Design review of a minibinder against a streptococcal heavy-metal-associated domain

The starting design is a helical minibinder of 94 residues, modelled against a heavy-metal-associated domain-containing protein from Streptococcus.

Target sequence: METIYKIKGMTCAGCAKTVTEKLESVLGIQSIEISLENEEVKVTGYPLTFLLKRALRGTKFEISRSH

Starting design: PSDLERLALELERVLESDEEIEASLRAKRSGSKEEYANTPVMRHFLNGLEIIFGDEGDEEKEEYYDEMMAAKSKEEARAVLEKMLNKAKEKLAQ

The predicted pose of the binder on its target:
């Protein structure tokens, strides 16, 4: 299952790496694909949005579900 | 039956014995988050958070999630599942 999240503030390759590192540890995630152009991350697996928000808590990044 | 009714039935089934709870704890101790997330107990638990609390219950979901992640024994994990079952029954009565 693929879910697309919008990540406000993800504007550079270093940001994308940080987001990837934070989100990869979340239970239910199989893989992550970053689109810097769209400021989006595509998550494969069964992610729970509240866990993704929690993983990015304290960073400048803001995550919301696309659509 | 509704998603909430199905959740309650599955939680009751899981709580009838220790077998699946013990299997989930073995998977948790293995260090494989994928294996743990795919145990029947964890599939019901994680899905149950969304069914019971929906889009607006992030604080409650985090509380249940933290309690389950902190559980190291079958008794601790059972207690979290019983708490979830009670919440599901409470919602069904509304």
């Amino acid at each position: 299952m693929e879910t697309i999240y919008k990540i406000k503030g993800m504007t550079c390759a270093g940001c994308a790496k940080t987001v990837t590192e934070k989100l990869e540890s979340v239970l239910g995630i199989q893989s992550i694909e970053i689109s810097l152009e769209n400021e989006e991350v595509k998550v494969t697996g069964y992610p729970l949005t509240f866990l993704l928000k929690r993983a990015l808590r304290g960073t400048k990044f803001e995550i919301s579900r696309s659509h | 039956p509704s998603d909430l009714e199905r959740l309650a039935l599955e939680l009751e089934r899981v709580l009838e014995s220790d077998e699946e709870i013990e299997a989930s704890l073995r998977a948790k101790r293995s260090g494989s988050k994928e294996e743990y997330a795919n145990t029947p107990v964890m599939r019901h638990f994680l899905n149950g958070l969304e069914i019971i609390f929906g889009d607006e219950g992030d604080e409650e979901k985090e509380e249940y999630y933290d309690e389950m992640m902190a559980a190291k024994s079958k008794e601790e994990a059972r207690a979290v599942l019983e708490k979830m079952l009670n919440k599901a029954k409470e919602k069904l009565a509304q």

All structures and effects on binding described here are computed predictions, not measurements.

The binder's third, fourth and fifth helices cover a hydrophobic patch formed by target Leu27, Leu48, Phe50 and Leu51. Binder Lys33, Tyr36 and Ala37 gather around target Leu27, while binder Leu46 spans target Leu27 and Leu48. Binder Leu49, Lys61 and Tyr65 are among the residues resting on target Phe50. Alongside, binder Asp58, Glu62 and Asp66 form salt bridges with target Lys53, Arg57 and Arg54, respectively.

Round 1. Let's talk about A37T/L46Y/L49V/Y65V. It is predicted to hurt binding badly, and the starting design stays. All four original side chains touch the target's hydrophobic patch, with binder Tyr65 reaching target Leu27, Phe50 and Leu51. The variant cannot be placed reliably, so its contacts are unknown, but the two short valines may leave the patch poorly covered.

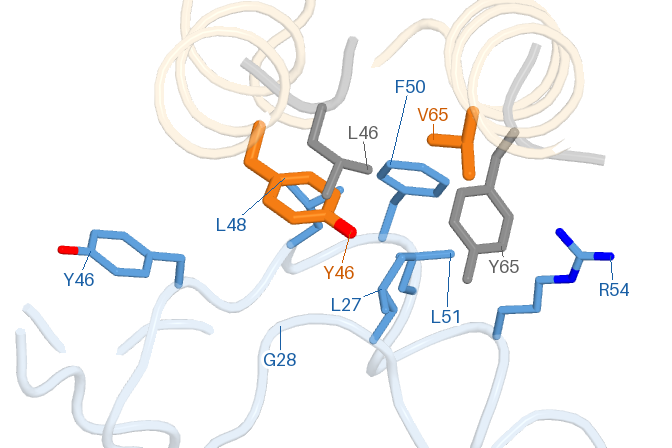
Binder L46Y and Y65V near target Leu27, Leu48, Phe50 and Leu51, with old side chains gray, new ones orange and target residues blue. The close-ups each come from a single predicted structure, whose polar contacts are dashed; some don't hold up in repeat predictions, and the text doesn't count them.

Round 2. Once K33E/I52F/A71S/E82K is introduced, the design becomes a weaker binder in the prediction, and the set is dropped. Of the replaced residues, only binder Lys33 has a steady target partner, Leu27. Glutamate offers less hydrocarbon to lay against a leucine, though without a dependable pose this explanation is tentative.

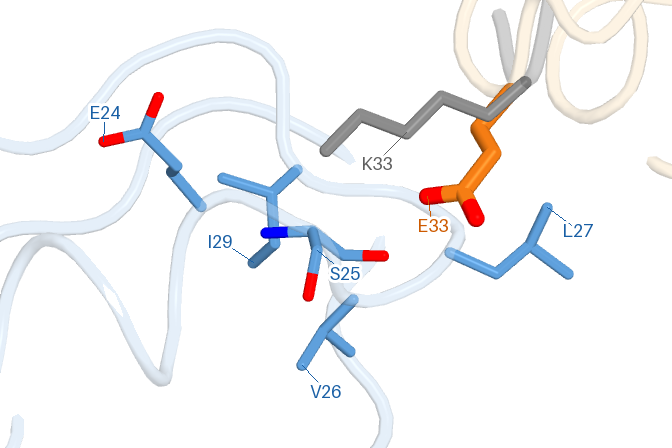
Binder K33E beside target Glu24, Ser25, Val26 and Leu27.

Round 3. Should A37R/L46M be adopted, the target is expected to be held more tightly, and this becomes the best design so far. Where alanine meets only target Leu27, binder Arg37 also reaches Gly28 and hydrogen-bonds to the backbone of target Tyr46. Binder Met46 keeps target Leu48 but gives up Leu27. Arginine's length and hydrogen-bond donors plausibly suit this exposed backbone, although either mutation could contribute.

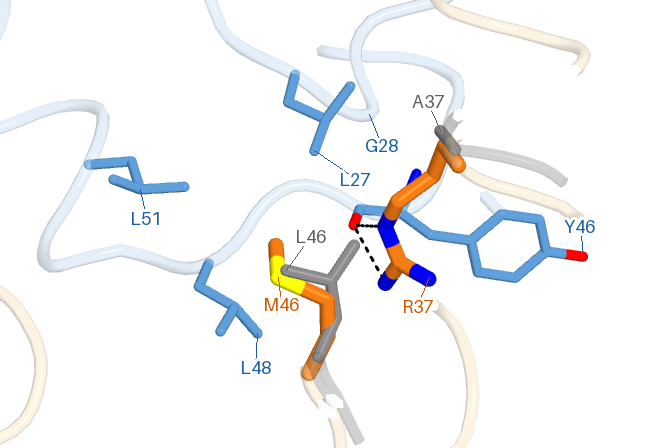
Binder A37R and L46M with target Leu27, Gly28, Tyr46 and Leu48.

Round 4. Introducing L49Y/E62Y sharply decreases predicted affinity, and neither mutation is kept. Binder Leu49 lies against target Leu48 and Phe50, and binder Glu62 pairs with target Arg54 and Arg57. No trustworthy pose emerges for the variant; the tyrosines may crowd the first site and forfeit charge attraction at the second.

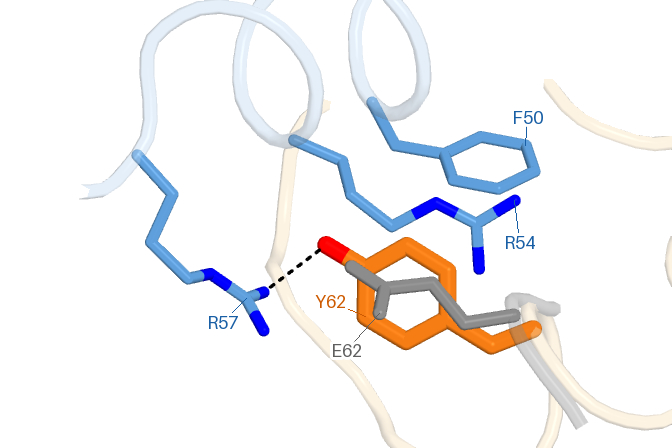
Binder E62Y with target Phe50, Arg54 and Arg57.

Round 5. The E62I/M69E variant is modelled to engage the target far less strongly than the best design so far, and is set aside. Binder Ile62 still touches target Phe50 and Arg54 but cannot form glutamate's salt bridges. Binder position 69 trades methionine's contact with target Leu27 for a glutamate that only grazes Arg54. The relocated charge apparently cannot make up for these losses.

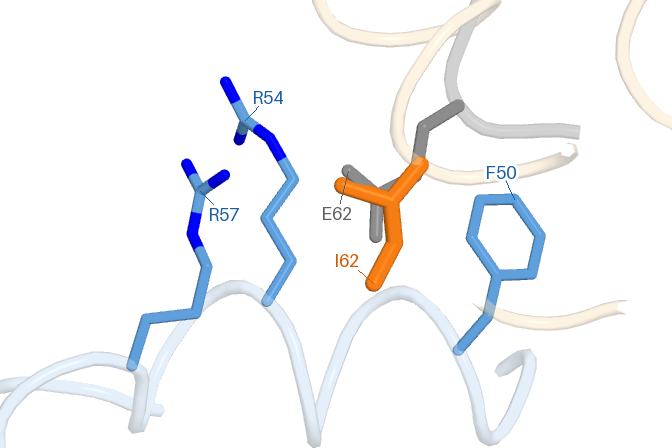
Binder E62I beside target Phe50, Arg54 and Arg57.

Round 6. In the predictions, L15I/G57P/K61Q appears to boost binding, and all three are carried forward. Unlike glycine, binder Pro57 rests on target Phe50 and Lys53. In the same loop, binder Asp55 gains a backbone-to-backbone hydrogen bond with target Phe50, while binder Asp58 loses its salt bridge. Binder Gln61 keeps lysine's contact with target Phe50, and position 15 stays off the interface. Proline may stiffen the loop in a useful shape, but its effect is not isolated.

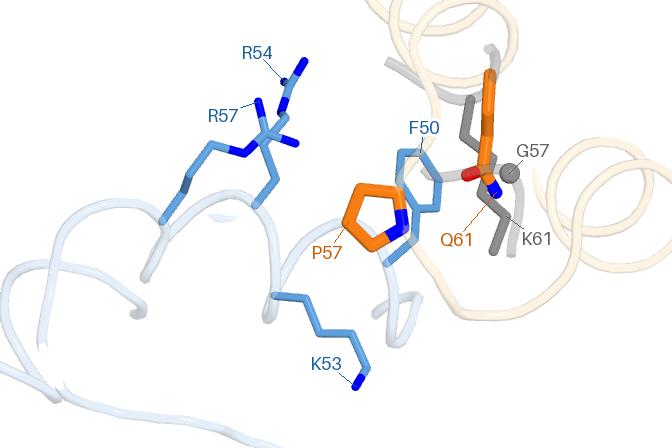
Binder G57P and K61Q near target Phe50 and Lys53, with the old binder laid onto the new pose.

Round 7. Consider M42F/L85Y. It makes little difference to predicted binding, so the round 6 design stays. Binder Met42 only brushes target Leu27, whereas Phe42 covers Leu27, Gly28 and Tyr46; binder position 85 has no steady contact either way. Binder Arg37 shifts its backbone hydrogen bonding from target Tyr46 to Leu27 and Ile29, and binder Glu34 loses its bond to target Gln30. Gains and losses may cancel.

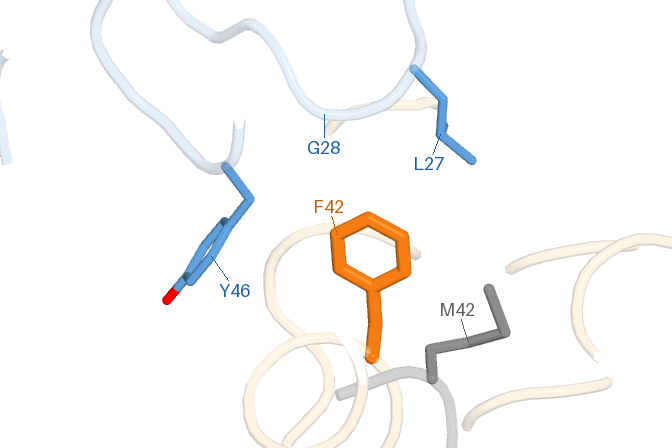
Binder M42F with target Leu27, Gly28 and Tyr46.

Round 8. Once E34R/E50R is introduced, the design is predicted to be a much weaker binder, and the pair is not adopted. Binder Arg34 lacks glutamate's hydrogen bond to target Gln30. Binder position 50 leaves target Leu48 for Tyr46 and the Pro47 backbone, bringing its new positive charge near target Arg65. The pose shifts, and binder Arg37 loses its backbone bond. Repulsion and lost anchoring could both contribute.

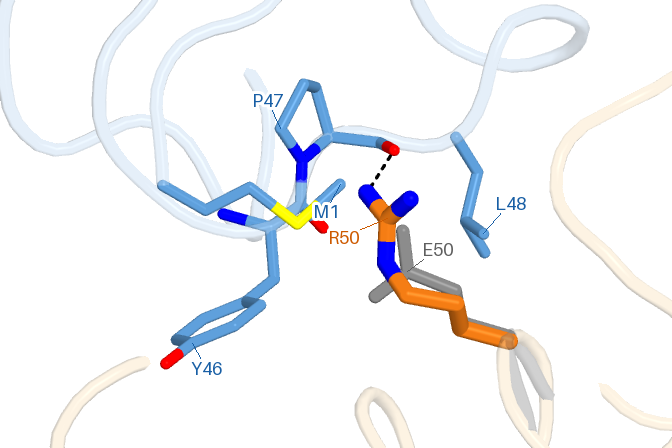
Binder E50R near target Tyr46, Pro47 and Leu48, with the old binder laid onto the new pose.

Round 9. Should E35A/M42F be adopted, the target is expected to be held about equally tightly, so the best design so far is unchanged. Binder position 35 has no steady partner before or after. Binder Phe42 again spreads over target Leu27, Gly28 and Tyr46, while binder Arg37 rearranges and Glu34 releases target Gln30, suggesting the same even trade as in round 7.

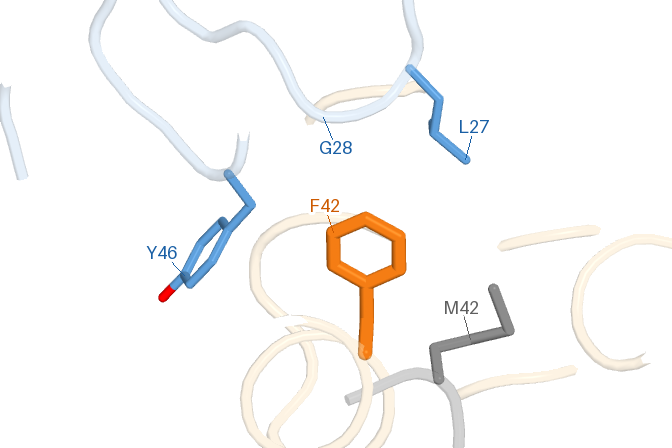
Binder M42F beside target Leu27, Gly28 and Tyr46.

Round 10. Introducing E16N/M42F decreases computed affinity, and the pair is dropped. Binder Phe42 makes the same contacts as in round 9, with similar changes around it. Neither glutamate nor asparagine at binder position 16, in the first helix, steadily touches the target. The contacts do not explain the decline.

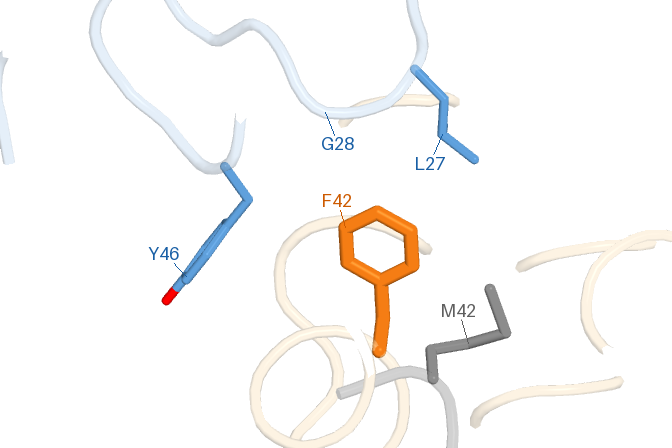
Binder M42F against target Leu27, Gly28 and Tyr46.

Round 11. The E34R/M42F/E50R/L92I variant is predicted to engage the target more strongly than the best design so far, and takes its place. Binder Phe42 covers target Leu27, Gly28 and Tyr46, and binder Arg37 moves onto target Ile29 and Gln30, bonding to the Ile29 backbone. Binder Arg34 and Ile92 have no steady partners, and Arg50 only skims target Met1 and Leu48. Since round 8 shares both arginine mutations, M42F, L92I or both change how they fare. Phe42 is the likelier cause, perhaps by steadying a pose that keeps binder Arg50 away from target Arg65.

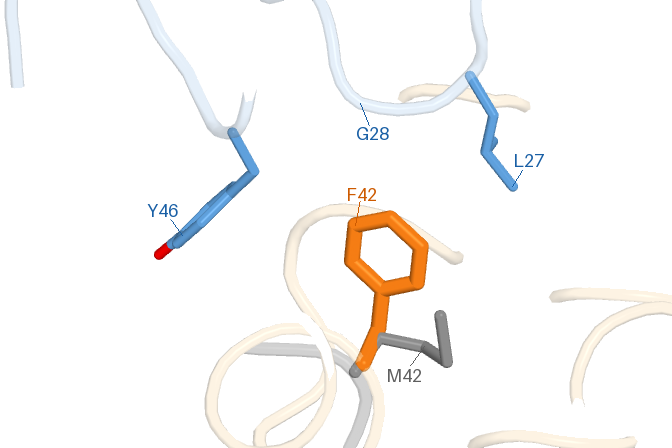
Binder M42F near target Leu27, Gly28 and Tyr46, with the old binder laid onto the new pose.

Round 12. As modelled, K33R/R37M/D55T/E62T appears to compromise binding severely, and the round 11 design stays. Binder Arg33, like lysine, touches target Leu27 and bonds to nearby backbone, but binder Met37 loses the hydrogen bond to target Ile29. Binder Thr55 and Thr62 remain in contact yet give up salt bridges to target Arg65 and Arg54, respectively. Neutral side chains seem poor substitutes at these sites.

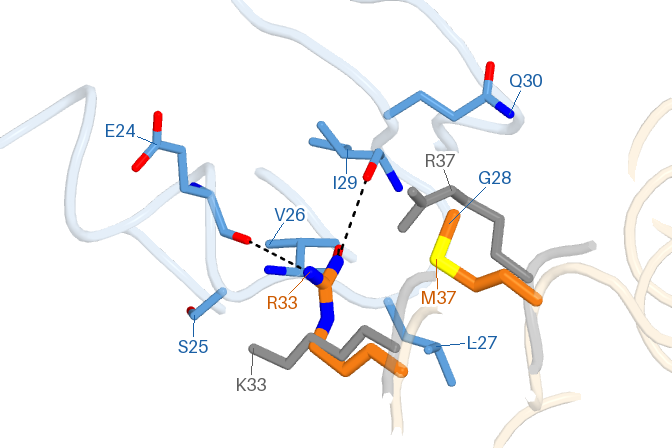
Binder R37M and K33R along target Glu24 through Gln30.

Round 13. Let's talk about R43V/D66F. It is computed to hurt binding greatly and is not kept. Binder Val43 retains arginine's contact with target Tyr46, while binder Phe66 exchanges aspartate's salt bridge with target Arg54 for contact with Phe50. Binder Arg37 also slips off target Gly28 and Tyr46. The added ring probably fails to repay these losses.

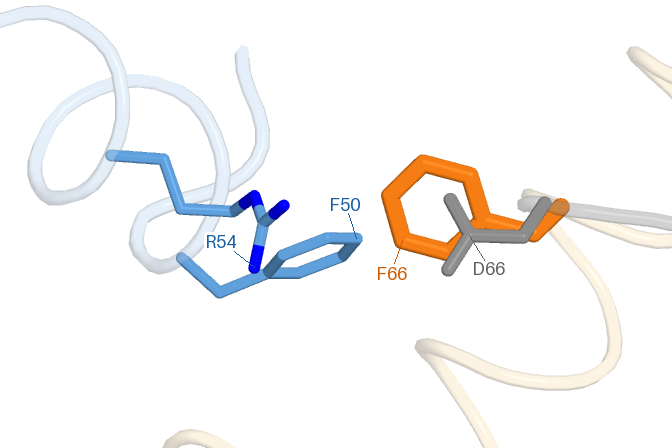
Binder D66F with target Phe50 and Arg54.

Round 14. Once R37A/R43F/M46K/Y65F is introduced, predicted binding becomes far weaker, and the set is discarded. Binder Ala37 reaches only target Leu27, losing arginine's wider contacts and backbone bond. Binder Phe43 and Lys46 keep their predecessors' partners, and Phe65 adds target Leu27. Losing arginine is a plausible cause, as is placing lysine's charge against hydrophobic target Leu48.

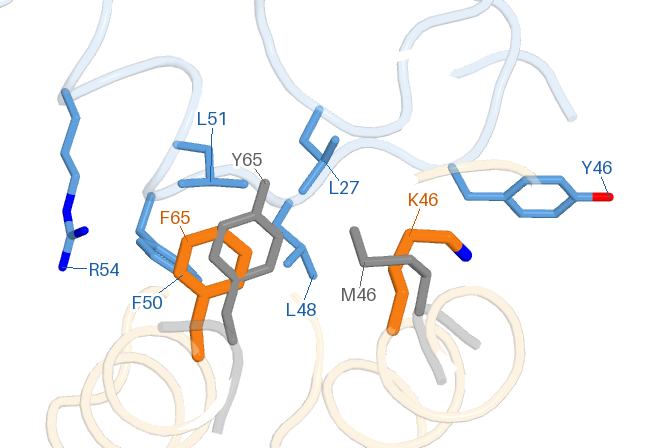
Binder Y65F and M46K with target Leu27, Tyr46, Leu48, Phe50 and Leu51.

Round 15. Should K33R/P57Y/E62F be adopted, the target is expected to be held far more weakly, so nothing carries forward. The mutations remove binder Pro57, nestled against target Thr49, Phe50 and Lys53, and the binder Glu62 salt bridge to target Arg54. These seem costlier than the conservative change at position 33, but the variant's placement is too uncertain to tell.

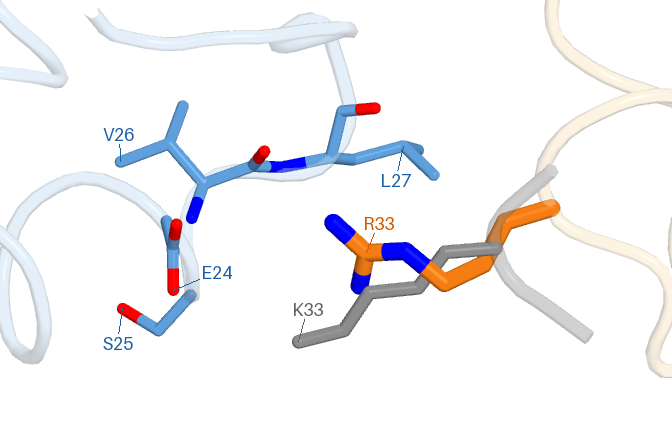
Binder K33R beside target Glu24, Ser25, Val26 and Leu27.

Round 16. Introducing R37F/P57H/E62F/Y65V greatly decreases predicted affinity, and the variant is dropped. It replaces the binder's hydrogen-bond donor to target Ile29 along with three residues surrounding target Phe50. No reliable pose shows what the new side chains do; disturbing both regions together may be too much.

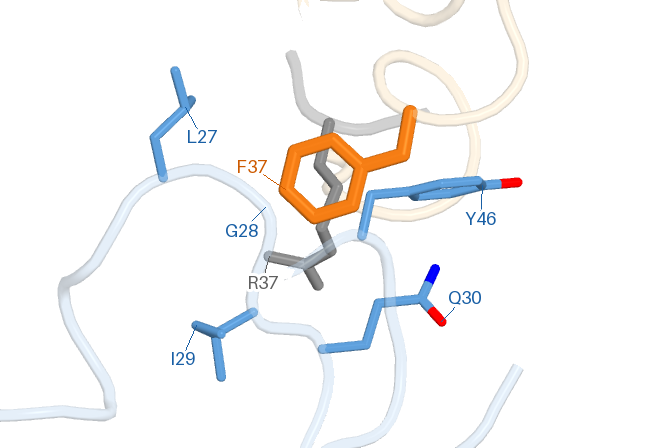
Binder R37F with target Leu27 through Gln30 and Tyr46.

Round 17. The R37I/M46W variant is modelled to engage the target less strongly than the best design so far, which stays. Where methionine touches target Tyr46 and Leu48, binder Trp46 reaches Leu27, Gly28, Leu48 and Leu51 and bonds to the Tyr46 backbone. Binder Ile37, however, merely grazes target Leu27, and binder Tyr36, Phe42 and Arg43 lose contacts. The large ring may displace its neighbours, or simply fail to offset the missing arginine.

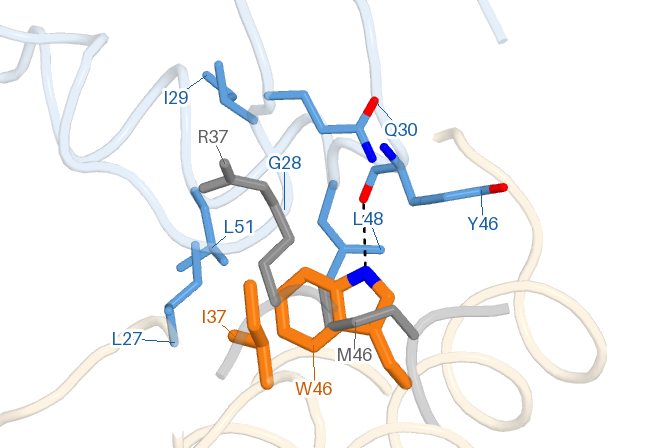
Binder M46W and R37I with target Leu27, Gly28, Ile29, Tyr46, Leu48 and Leu51.

Round 18. In the predictions, R37A/Q61K appears to compromise binding heavily, and is not adopted. Both mutations restore starting residues. Binder Ala37 scarcely reaches target Leu27 and Gly28, while binder Lys61 touches target Phe50 as glutamine does. Binder Asp55 loses a backbone bond to target Thr49, and binder Pro57 leaves target Thr49 and Phe50. The lost arginine and the loosened loop may both matter.

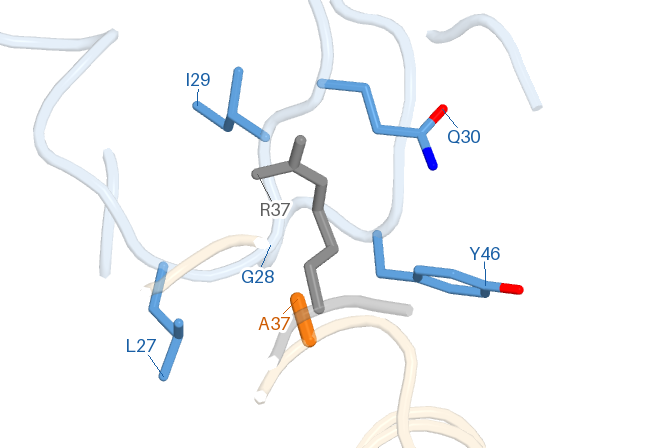
Binder R37A with target Leu27 through Gln30 and Tyr46.

The best design overall comes from round 11 and is predicted to bind far better than the start. It carries L15I/E34R/A37R/M42F/L46M/E50R/G57P/K61Q/L92I, and its interface is modelled with confidence.

Final design: PSDLERLALELERVIESDEEIEASLRAKRSGSKREYRNTPVFRHFMNGLRIIFGDEPDEEQEEYYDEMMAAKSKEEARAVLEKMLNKAKEKIAQ

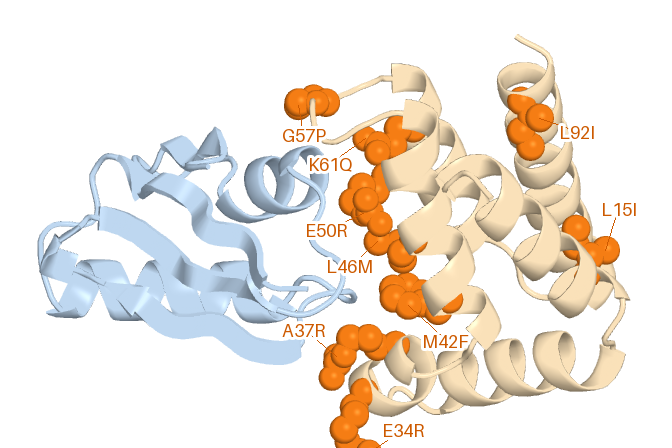
The whole final complex, with the target pale blue, the binder pale orange and side chains that differ from the start as orange spheres.

The predictions favor a binder that covers the target's hydrophobic patch and meets the polar groups around it, though grouped mutations make each residue's role an inference. Aromatic and aliphatic side chains supply the cover: binder Tyr36, Phe42 and Met69 on target Leu27, binder Met46 and Leu49 on target Leu48, and binder Tyr65 on target Phe50 and Leu51. Extra contact is not enough in itself, since binder Phe42 accompanies a gain in only one combination.

Around the patch, the predictions favor arginine at binder position 37, long enough to hydrogen-bond to the target backbone at Ile29, and proline at binder position 57 against target Thr49, Phe50 and Lys53. They also favor acidic side chains, with binder Asp55 facing target Arg65 and binder Glu62 and Asp66 facing target Arg54. Every variant that removes binder Arg37 or one of these acids is predicted to bind more weakly. Avoid those losses, and be wary of shrinking binder Tyr65 to valine, putting a charge at binder position 46, or bringing positive charge close to target Arg65.